Side-chain edits in a minibinder against a bacterial CPCC domain protein

The starting design is an 88-residue minibinder that lays the face of a four-stranded sheet against its target, a cysteine-rich CPCC domain-containing protein from bacteria. The structures and outcomes described here are all computed, and no affinity measurement backs any of them.

Target sequence: MNKKGCPICGFAEVEALDEFNCTTFEICECCGSESGLEYDQYSTQEHLEKIRREWAIENNFKWWGDKKSIPENWNPKKQMELAGIEIPQ

Starting binder: GSKEYTVRLMLWIIDKDGNHVDYYSGVGIAKSLEEAKEILKSLLDEARELVRKNGIPFNIEIDLDKPESEQILRNEDYTVVLKSRVRQ

Predicted structure:
């Protein structure tokens, strides 16, 4: 798991893990997933995929946080592609 | 607003090579800050038990008036990382 960026949705402004590979308690503004709650440094790809499917499919990529934090021209599928994350089907 | 507080405490035991050898994660829900501090104390006691069970001689403490905190305790054999928060 990369230390920078949300492992669920690919939003870049999340510190998922610190320098010791420990969770940070940061909440992703995009998908709402919290480091140390929804996932941790031991989470399997299957577990991450389950959370990702709920956000992407059931919640239709809904922005969780403050609407002011949404990047200009935000596109969740492009965000995921840039992060190397397979978009759920 | 909300009257609910989420209380978290996490502790990692890391060996000299950087490998995570044990881990504690505790969570609780409180209806007041006073209850949240009591829950945090309880979580700390569980984390202390993990540290003692691993034979590590660190005495871990938390300042309950600084609820979002991080401590790093280190000797030549181990690093212990302790993180806590109380969030409304």
């Amino acid at each position: 798991m990369n230390k920078k960026g949300c492992p669920i949705c690919g939003f870049a402004e999340v510190e998922a893990l610190d320098e010791f590979n420990c969770t940070t308690f940061e909440i992703c503004e995009c998908c709402g997933s919290e480091s140390g709650l929804e996932y941790d440094q031991y989470s399997t790809q299957e577990h991450l995929e389950k959370i990702r499917r709920e956000w992407a499919i059931e919640n239709n990529f809904k922005w969780w946080g403050d609407k002011k934090s949404i990047p200009e021209n935000w596109n969740p599928k492009k965000q995921m592609e840039l992060a190397g994350i397979e978009i759920p089907q | 607003g909300s009257k609910e507080y989420t209380v978290r405490l996490m502790l990692w035991i890391i060996d000299k090579d950087g490998n995570h050898v044990d881990y504690y994660s505790g969570v609780g829900i409180a209806k007041s800050l006073e209850e949240a501090k009591e829950i945090l104390k309880s979580l700390l006691d569980e984390a202390r038990e993990l540290v003692r069970k691993n034979g590590i001689p660190f005495n871990i403490e938390i300042d309950l008036d600084k609820p979002e905190s991080e401590q790093i305790l280190r000797n030549e054999d181990y690093t212990v990382v302790l993180k806590s928060r109380v969030r409304q």

The site is mostly loop, with the target's Phe25, Ile27 and Glu34 on strands. Binder residues Ile14, Ile72, Thr79 and Val81 gather around the target's Phe20, while binder Trp12 rests on Cys22 and Thr23. From a loop, binder His20 hydrogen bonds to the target's Phe20 backbone and to Tyr42, which also meets binder Tyr23. The target's Phe25 lies against binder Arg8, Met10, Lys83 and Arg85, and the last two pair with the target's Asp18 and Glu34, respectively. Each mutant is made from the best design so far, the parent, and compared with it.

The Y23F/S25K mutant is predicted to bind much better. On the binder's second strand, Ser25 had no lasting contact with the target, whereas Lys25 forms a salt bridge with the target's Asp40 and a hydrogen bond to its Leu37 backbone. Binder Phe23 leans on the target's Tyr42 just as the tyrosine did, and binder Arg8 gives up a hydrogen bond to the target's Gly36 backbone. The long, charged lysine is the likelier source of the gain, though the edits are not separated. Both are carried forward in the new parent.

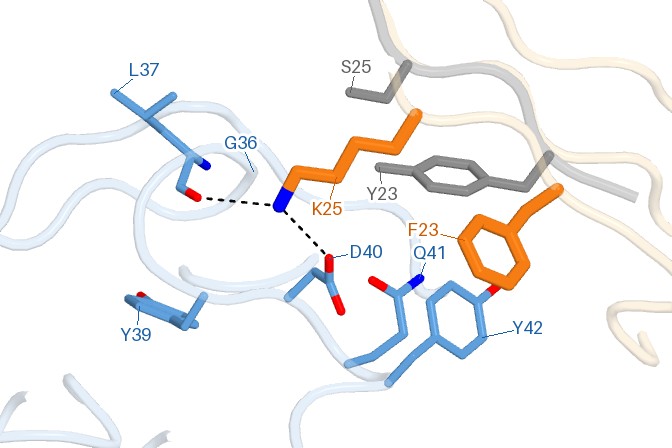
Y23F/S25K beside target Gly36, Leu37, Asp40 and Tyr42, with old side chains in gray, new ones in orange and target residues in blue. Only one of the repeated predictions is pictured each time, with dashes for its possible hydrogen bonds; the discussion ignores those that don't recur across predictions.

With K83L/R87Y, predicted binding is greatly reduced. Both positions are on the binder's fourth strand. In the parent, Lys83 pairs with the target's Asp18, hydrogen bonds to its Thr23 backbone and lies against Phe25. Arg87 pairs with the target's Glu34, hydrogen bonds to its Phe25 backbone and covers Ile27. Neither replacement is charged, and the mutant cannot be placed reliably on the target, so its contacts cannot be read.

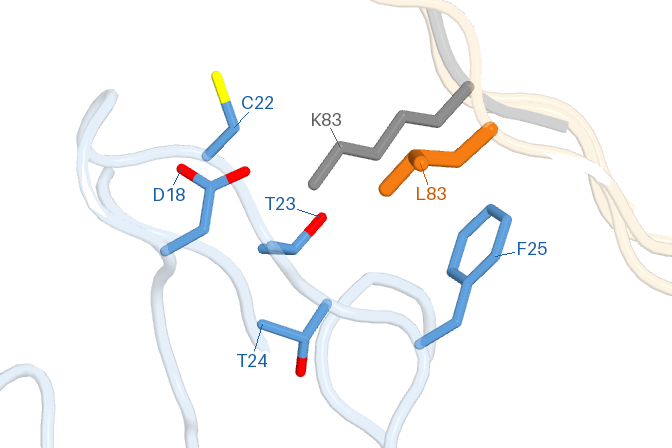
The K83L edit near target Asp18, Thr23 and Phe25.

S84T/R87F is predicted to be very damaging. Binder position 84 only grazes the target's Phe25, whether it is serine or threonine. Phe87 merely brushes the target's Glu34 and keeps none of the arginine's interactions, which is the more plausible cause. Binder Lys25 also loses its bond to the target's Leu37, although binder Trp12 picks up the target's Gln41.

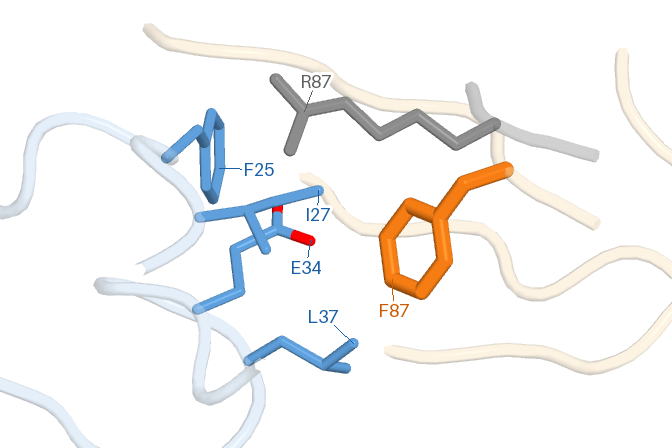
The R87F edit with target Phe25, Ile27, Glu34 and Leu37.

For F23M/K83E, predicted affinity is far lower. The model settles on no trustworthy arrangement of the two chains. Glutamate at binder position 83 would bring a negative charge toward the target's Asp18, where lysine made a salt bridge, so repulsion is a reasonable guess. The simultaneous loss of the binder ring beside the target's Tyr42 cannot be judged from this pair.

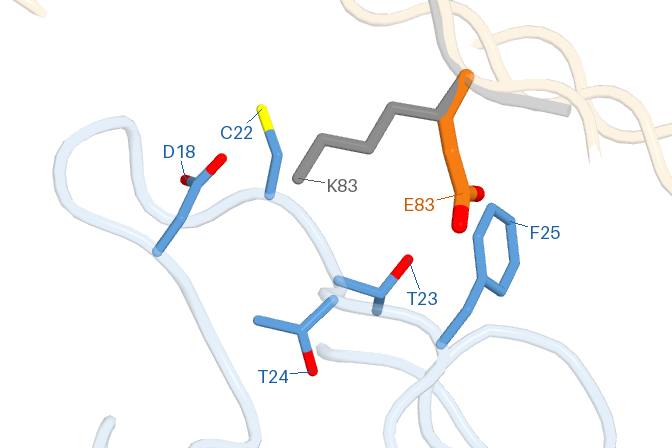
K83E laid onto the parent's pose, with target Asp18, Thr23 and Phe25.

R8H, on the binder's first strand, is predicted to bind worse. In the parent, Arg8 lies across the target's Phe25 and Leu37 and reaches Glu34 with its charged tip. Histidine keeps both hydrophobic contacts, and it and binder Lys25 each gain a hydrogen bond to the target's Gly36 backbone. The salt bridge is gone, however, and the new bonds apparently do not make up for it.

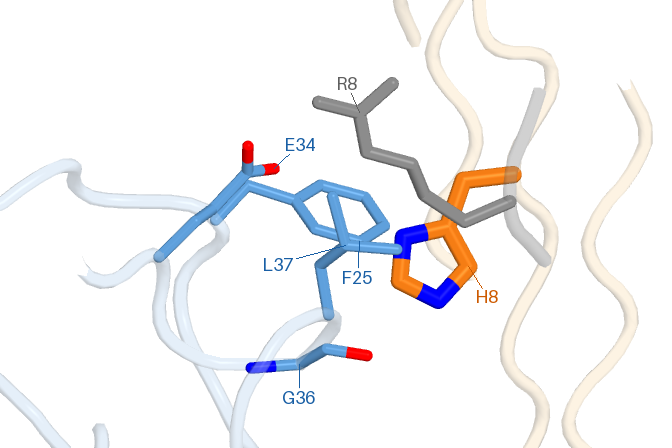
The R8H edit among target Phe25, Glu34, Gly36 and Leu37.

The modelled interface deteriorates sharply with F23Y/R87Q. Binder position 23 returns to tyrosine and still sits on the target's Tyr42. Gln87 is polar but shorter than arginine and neutral, and it scarcely reaches the target's Ile27 and Glu34. Binder Lys25 gains the bond to the target's Gly36. The losses at position 87 look the likelier explanation, but the restored hydroxyl may contribute.

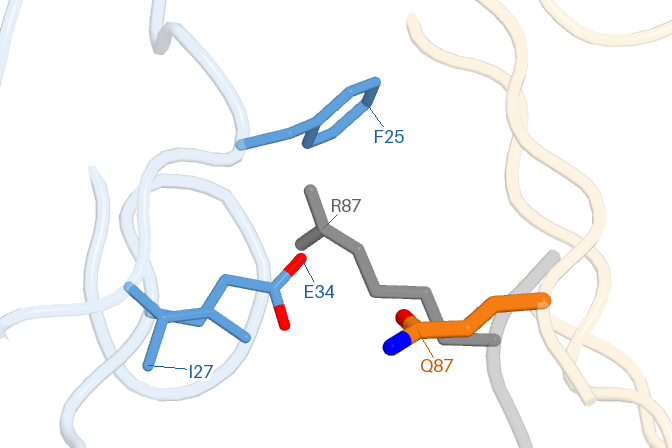
The R87Q edit facing target Phe25, Ile27 and Glu34.

Predicted binding is reduced for G26A/D65E. Neither binder position, one on the second strand and one in a loop, has a persistent target contact before or after. Neighbouring binder Lys25 does lose its hydrogen bond to the target's Leu37. A small shift in the strand is conceivable, but the contacts offer no direct explanation.

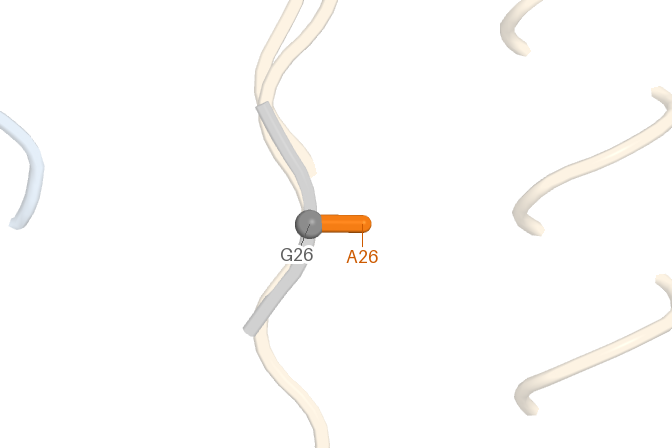
The G26A edit, with no target residue close enough to be drawn.

R87M is predicted to be damaging. Methionine preserves the packing on the target's Ile27 but makes neither the Glu34 salt bridge nor the hydrogen bond to the target's Phe25 backbone. Binder Trp12 again gains the target's Gln41. Since this edit stands alone, it suggests that a long nonpolar chain does only part of the job here and that the arginine's charged end matters.

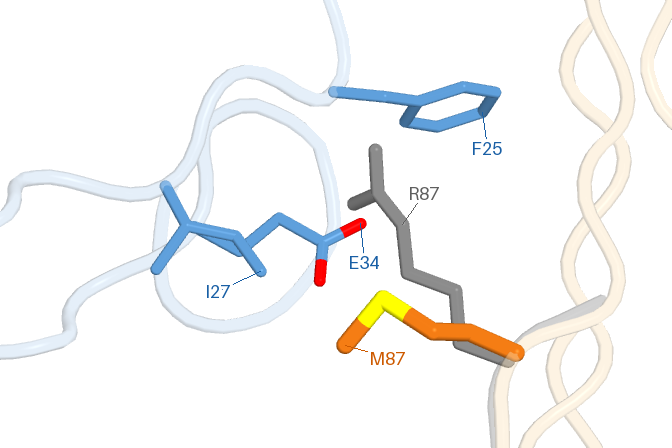
The R87M edit next to target Phe25, Ile27 and Glu34.

With R8F, predicted binding is essentially unchanged. The ring spreads over the target's Phe25, Glu34, Gly36 and Leu37. Position 8 no longer pairs with Glu34, but binder Arg85 takes up that salt bridge, and binder Lys25 adds the bond to the target's Gly36. These gains seem to balance the loss, so a charge is not essential at this position. The parent keeps Arg8.

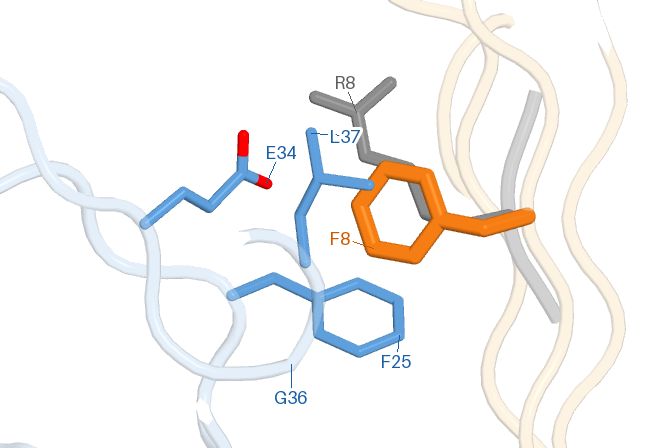
The R8F edit against target Phe25, Glu34, Gly36 and Leu37.

The F23I/R85L mutant has lower predicted affinity. Binder Ile23 still contacts the target's Tyr42, and binder Leu85 still contacts its Phe25. The visible losses are elsewhere: binder Met10 leaves the target's Gly36, and binder Lys25 lets go of the Leu37 backbone. Removing a positive charge near the target's Glu34 may hurt, as may the branched side chain at 23, but neither can be singled out.

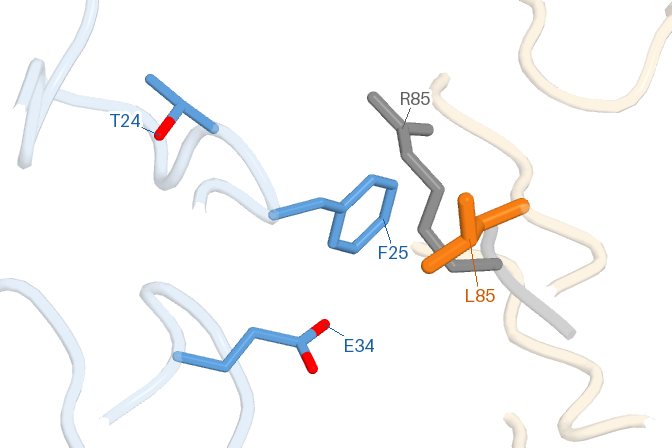
The R85L edit with target Thr24, Phe25 and Glu34.

R8Q is predicted to bind worse. Like histidine, glutamine stays on the target's Phe25 and Leu37 and hydrogen bonds to the Gly36 backbone, as does binder Lys25. It too forfeits the Glu34 salt bridge, and binder Arg85 does not step in. A neutral polar group seems a poor trade for arginine on this largely hydrophobic patch.

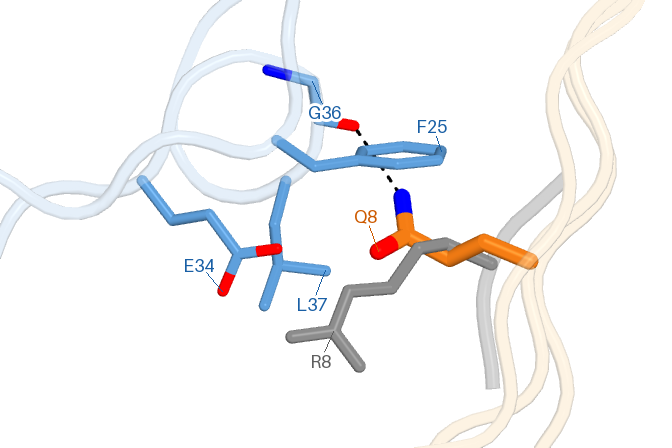
The R8Q edit near target Phe25, Glu34, Gly36 and Leu37.

Under F23I/R74Y the modelled interface deteriorates badly. Binder Ile23 remains against the target's Tyr42. On the binder's third strand, Arg74 had only a glancing contact with the target's Phe20, and tyrosine makes no lasting one. The bond from binder Lys25 to the target's Leu37 disappears, as in the previous Ile23 mutant. These small changes do not account well for so large a drop.

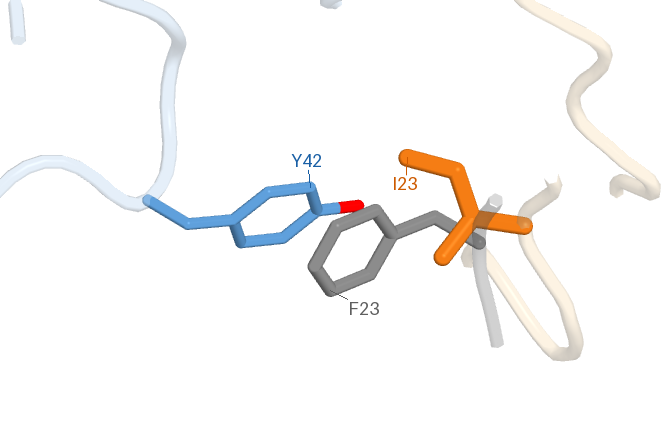
The F23I edit beside target Tyr42.

F23A/R87H is predicted to bind far worse. Binder Ala23 is too short to hold the target's Tyr42, and binder His87 only skims Glu34, without the arginine's other contacts. Binder Lys25 loses both its bond to the target's Leu37 and its salt bridge with Asp40. Separate parts of the interface weaken together, so the blame cannot be divided.

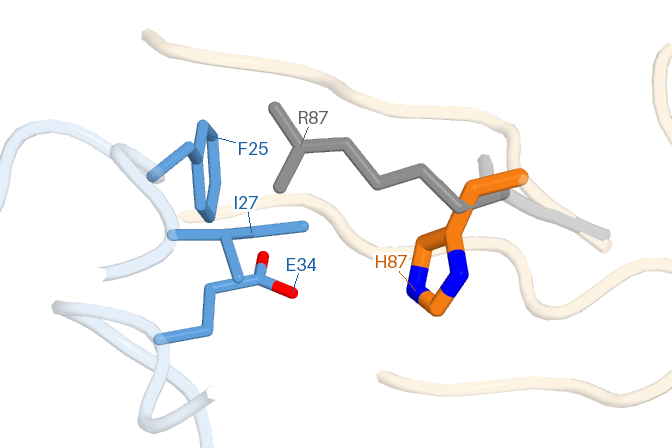
The R87H edit with target Phe25, Ile27 and Glu34.

For R8E/F23V, predicted binding is reduced. Binder Glu8 keeps the target's Phe25 but loses Leu37, and it puts a negative charge close to Glu34 in place of a salt bridge. Binder Val23 hardly reaches the target's Tyr42, and binder Lys25 switches its backbone bond from the target's Leu37 to Gly36. Repulsion and thinner packing could each play a part.

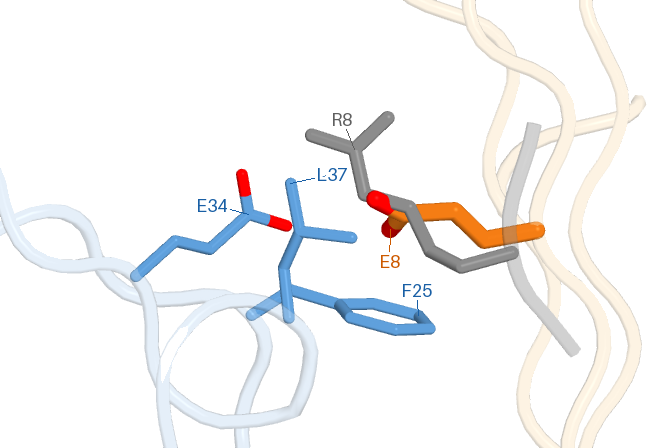
The R8E edit among target Phe25, Glu34 and Leu37.

F23M on its own is predicted to be tolerated, with no real change from the parent. Methionine lies on the target's Tyr42 as phenylalanine did, so a long, flexible hydrophobic chain can evidently stand in for the ring. This points to K83E as the main problem in the earlier F23M/K83E mutant. Phe23 stays in the parent.

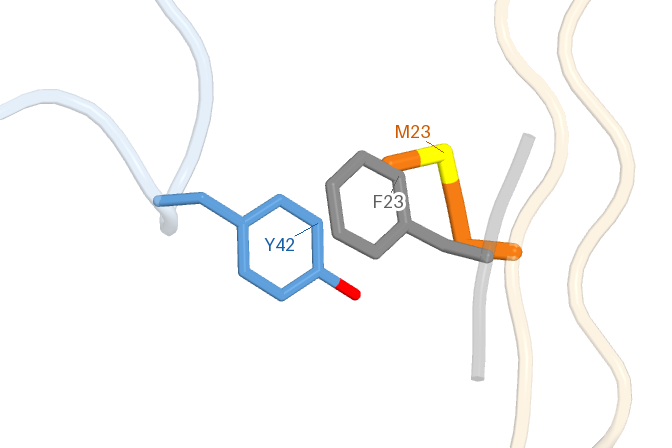
The F23M edit against target Tyr42.

K83L on its own makes predicted affinity much lower. Once more there is no dependable model of the complex. Leucine could in principle cover the target's Phe25, but it cannot pair with Asp18 or donate a side-chain hydrogen bond to the target's Thr23 backbone. This edit suffices to produce the kind of loss seen with K83L/R87Y, and it implies that the lysine's amino group helps fix the binder in place.

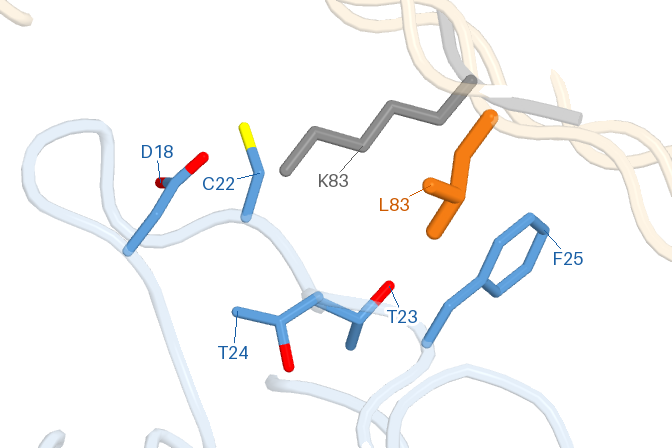
The K83L edit with target Asp18, Cys22, Thr23 and Phe25.

R8V is predicted to bind better. Valine keeps the contacts with the target's Phe25 and Leu37 using a compact, nonpolar side chain well suited to a strand. As with R8F, binder Arg85 takes over the Glu34 salt bridge. Binder Lys25 also bonds to the target's Gly36, but that happened in weaker mutants too. The likely advantage is economical hydrophobic packing while a neighbour satisfies the acid. This mutant becomes the parent.

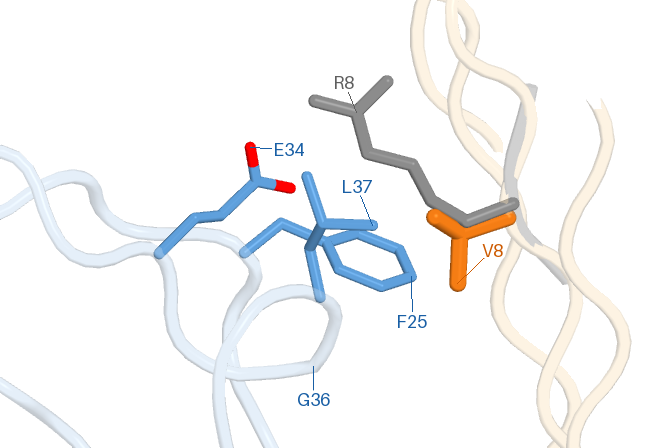
The R8V edit beside target Phe25, Glu34, Gly36 and Leu37.

With R85S, made on the Val8 parent, predicted binding is severely reduced. Serine still touches the target's Phe25 but cannot form the Glu34 salt bridge, and a new contact between binder Thr6 and the target's Leu37 does not compensate. With Arg8 gone, Arg85 probably carries more of the burden of pairing with that acid, so it is retained.

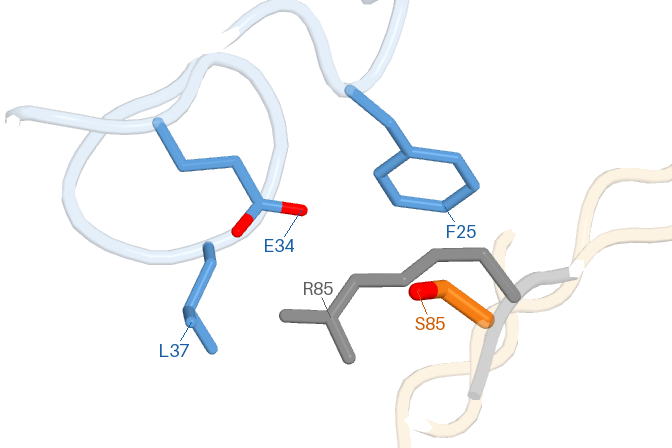
The R85S edit near target Phe25, Glu34 and Leu37.

The best design of the run is R8V/Y23F/S25K. It is predicted to bind much better than the starting design, and its interface is modelled with confidence.

Final binder: GSKEYTVVLMLWIIDKDGNHVDFYKGVGIAKSLEEAKEILKSLLDEARELVRKNGIPFNIEIDLDKPESEQILRNEDYTVVLKSRVRQ

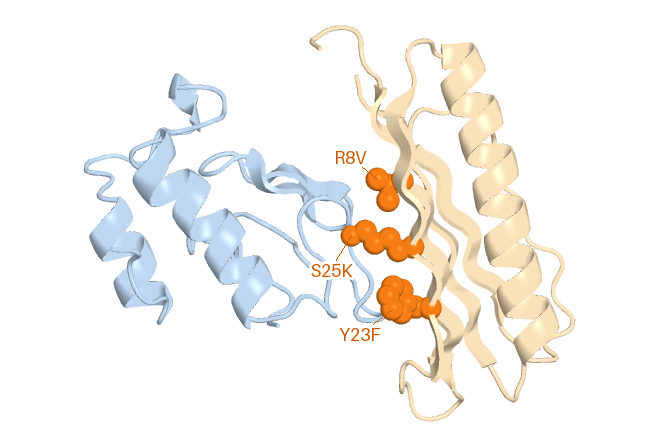
The whole final complex, with the target in pale blue, the binder in pale orange and the side chains that differ from the start as orange spheres.

For this target, the predictions favor hydrophobic packing flanked by long, positively charged side chains that reach its acids. On the binder, that means Lys83 for the target's Asp18 and Thr23 backbone, Arg85 and Arg87 for Glu34, and Lys25 for Asp40 and the Gly36 and Leu37 backbone. Single edits support the fourth-strand trio, whereas Lys25 arrived together with Phe23. Binder position 8 does best as valine on the target's Phe25 and Leu37, with Arg85 present, and position 23 suits phenylalanine or methionine against the target's Tyr42. Binder Trp12, Ile14, His20, Ile72, Thr79 and Val81 hold the target loop from Phe20 to Thr23, though none was varied.

The predictions argue against removing the positive charges on the fourth strand, even when some packing survives, and against neutral polar residues at position 8. With less certainty, since these edits came in pairs, they also disfavor acids facing the target's Asp18 or Glu34 and small or beta-branched side chains at binder position 23.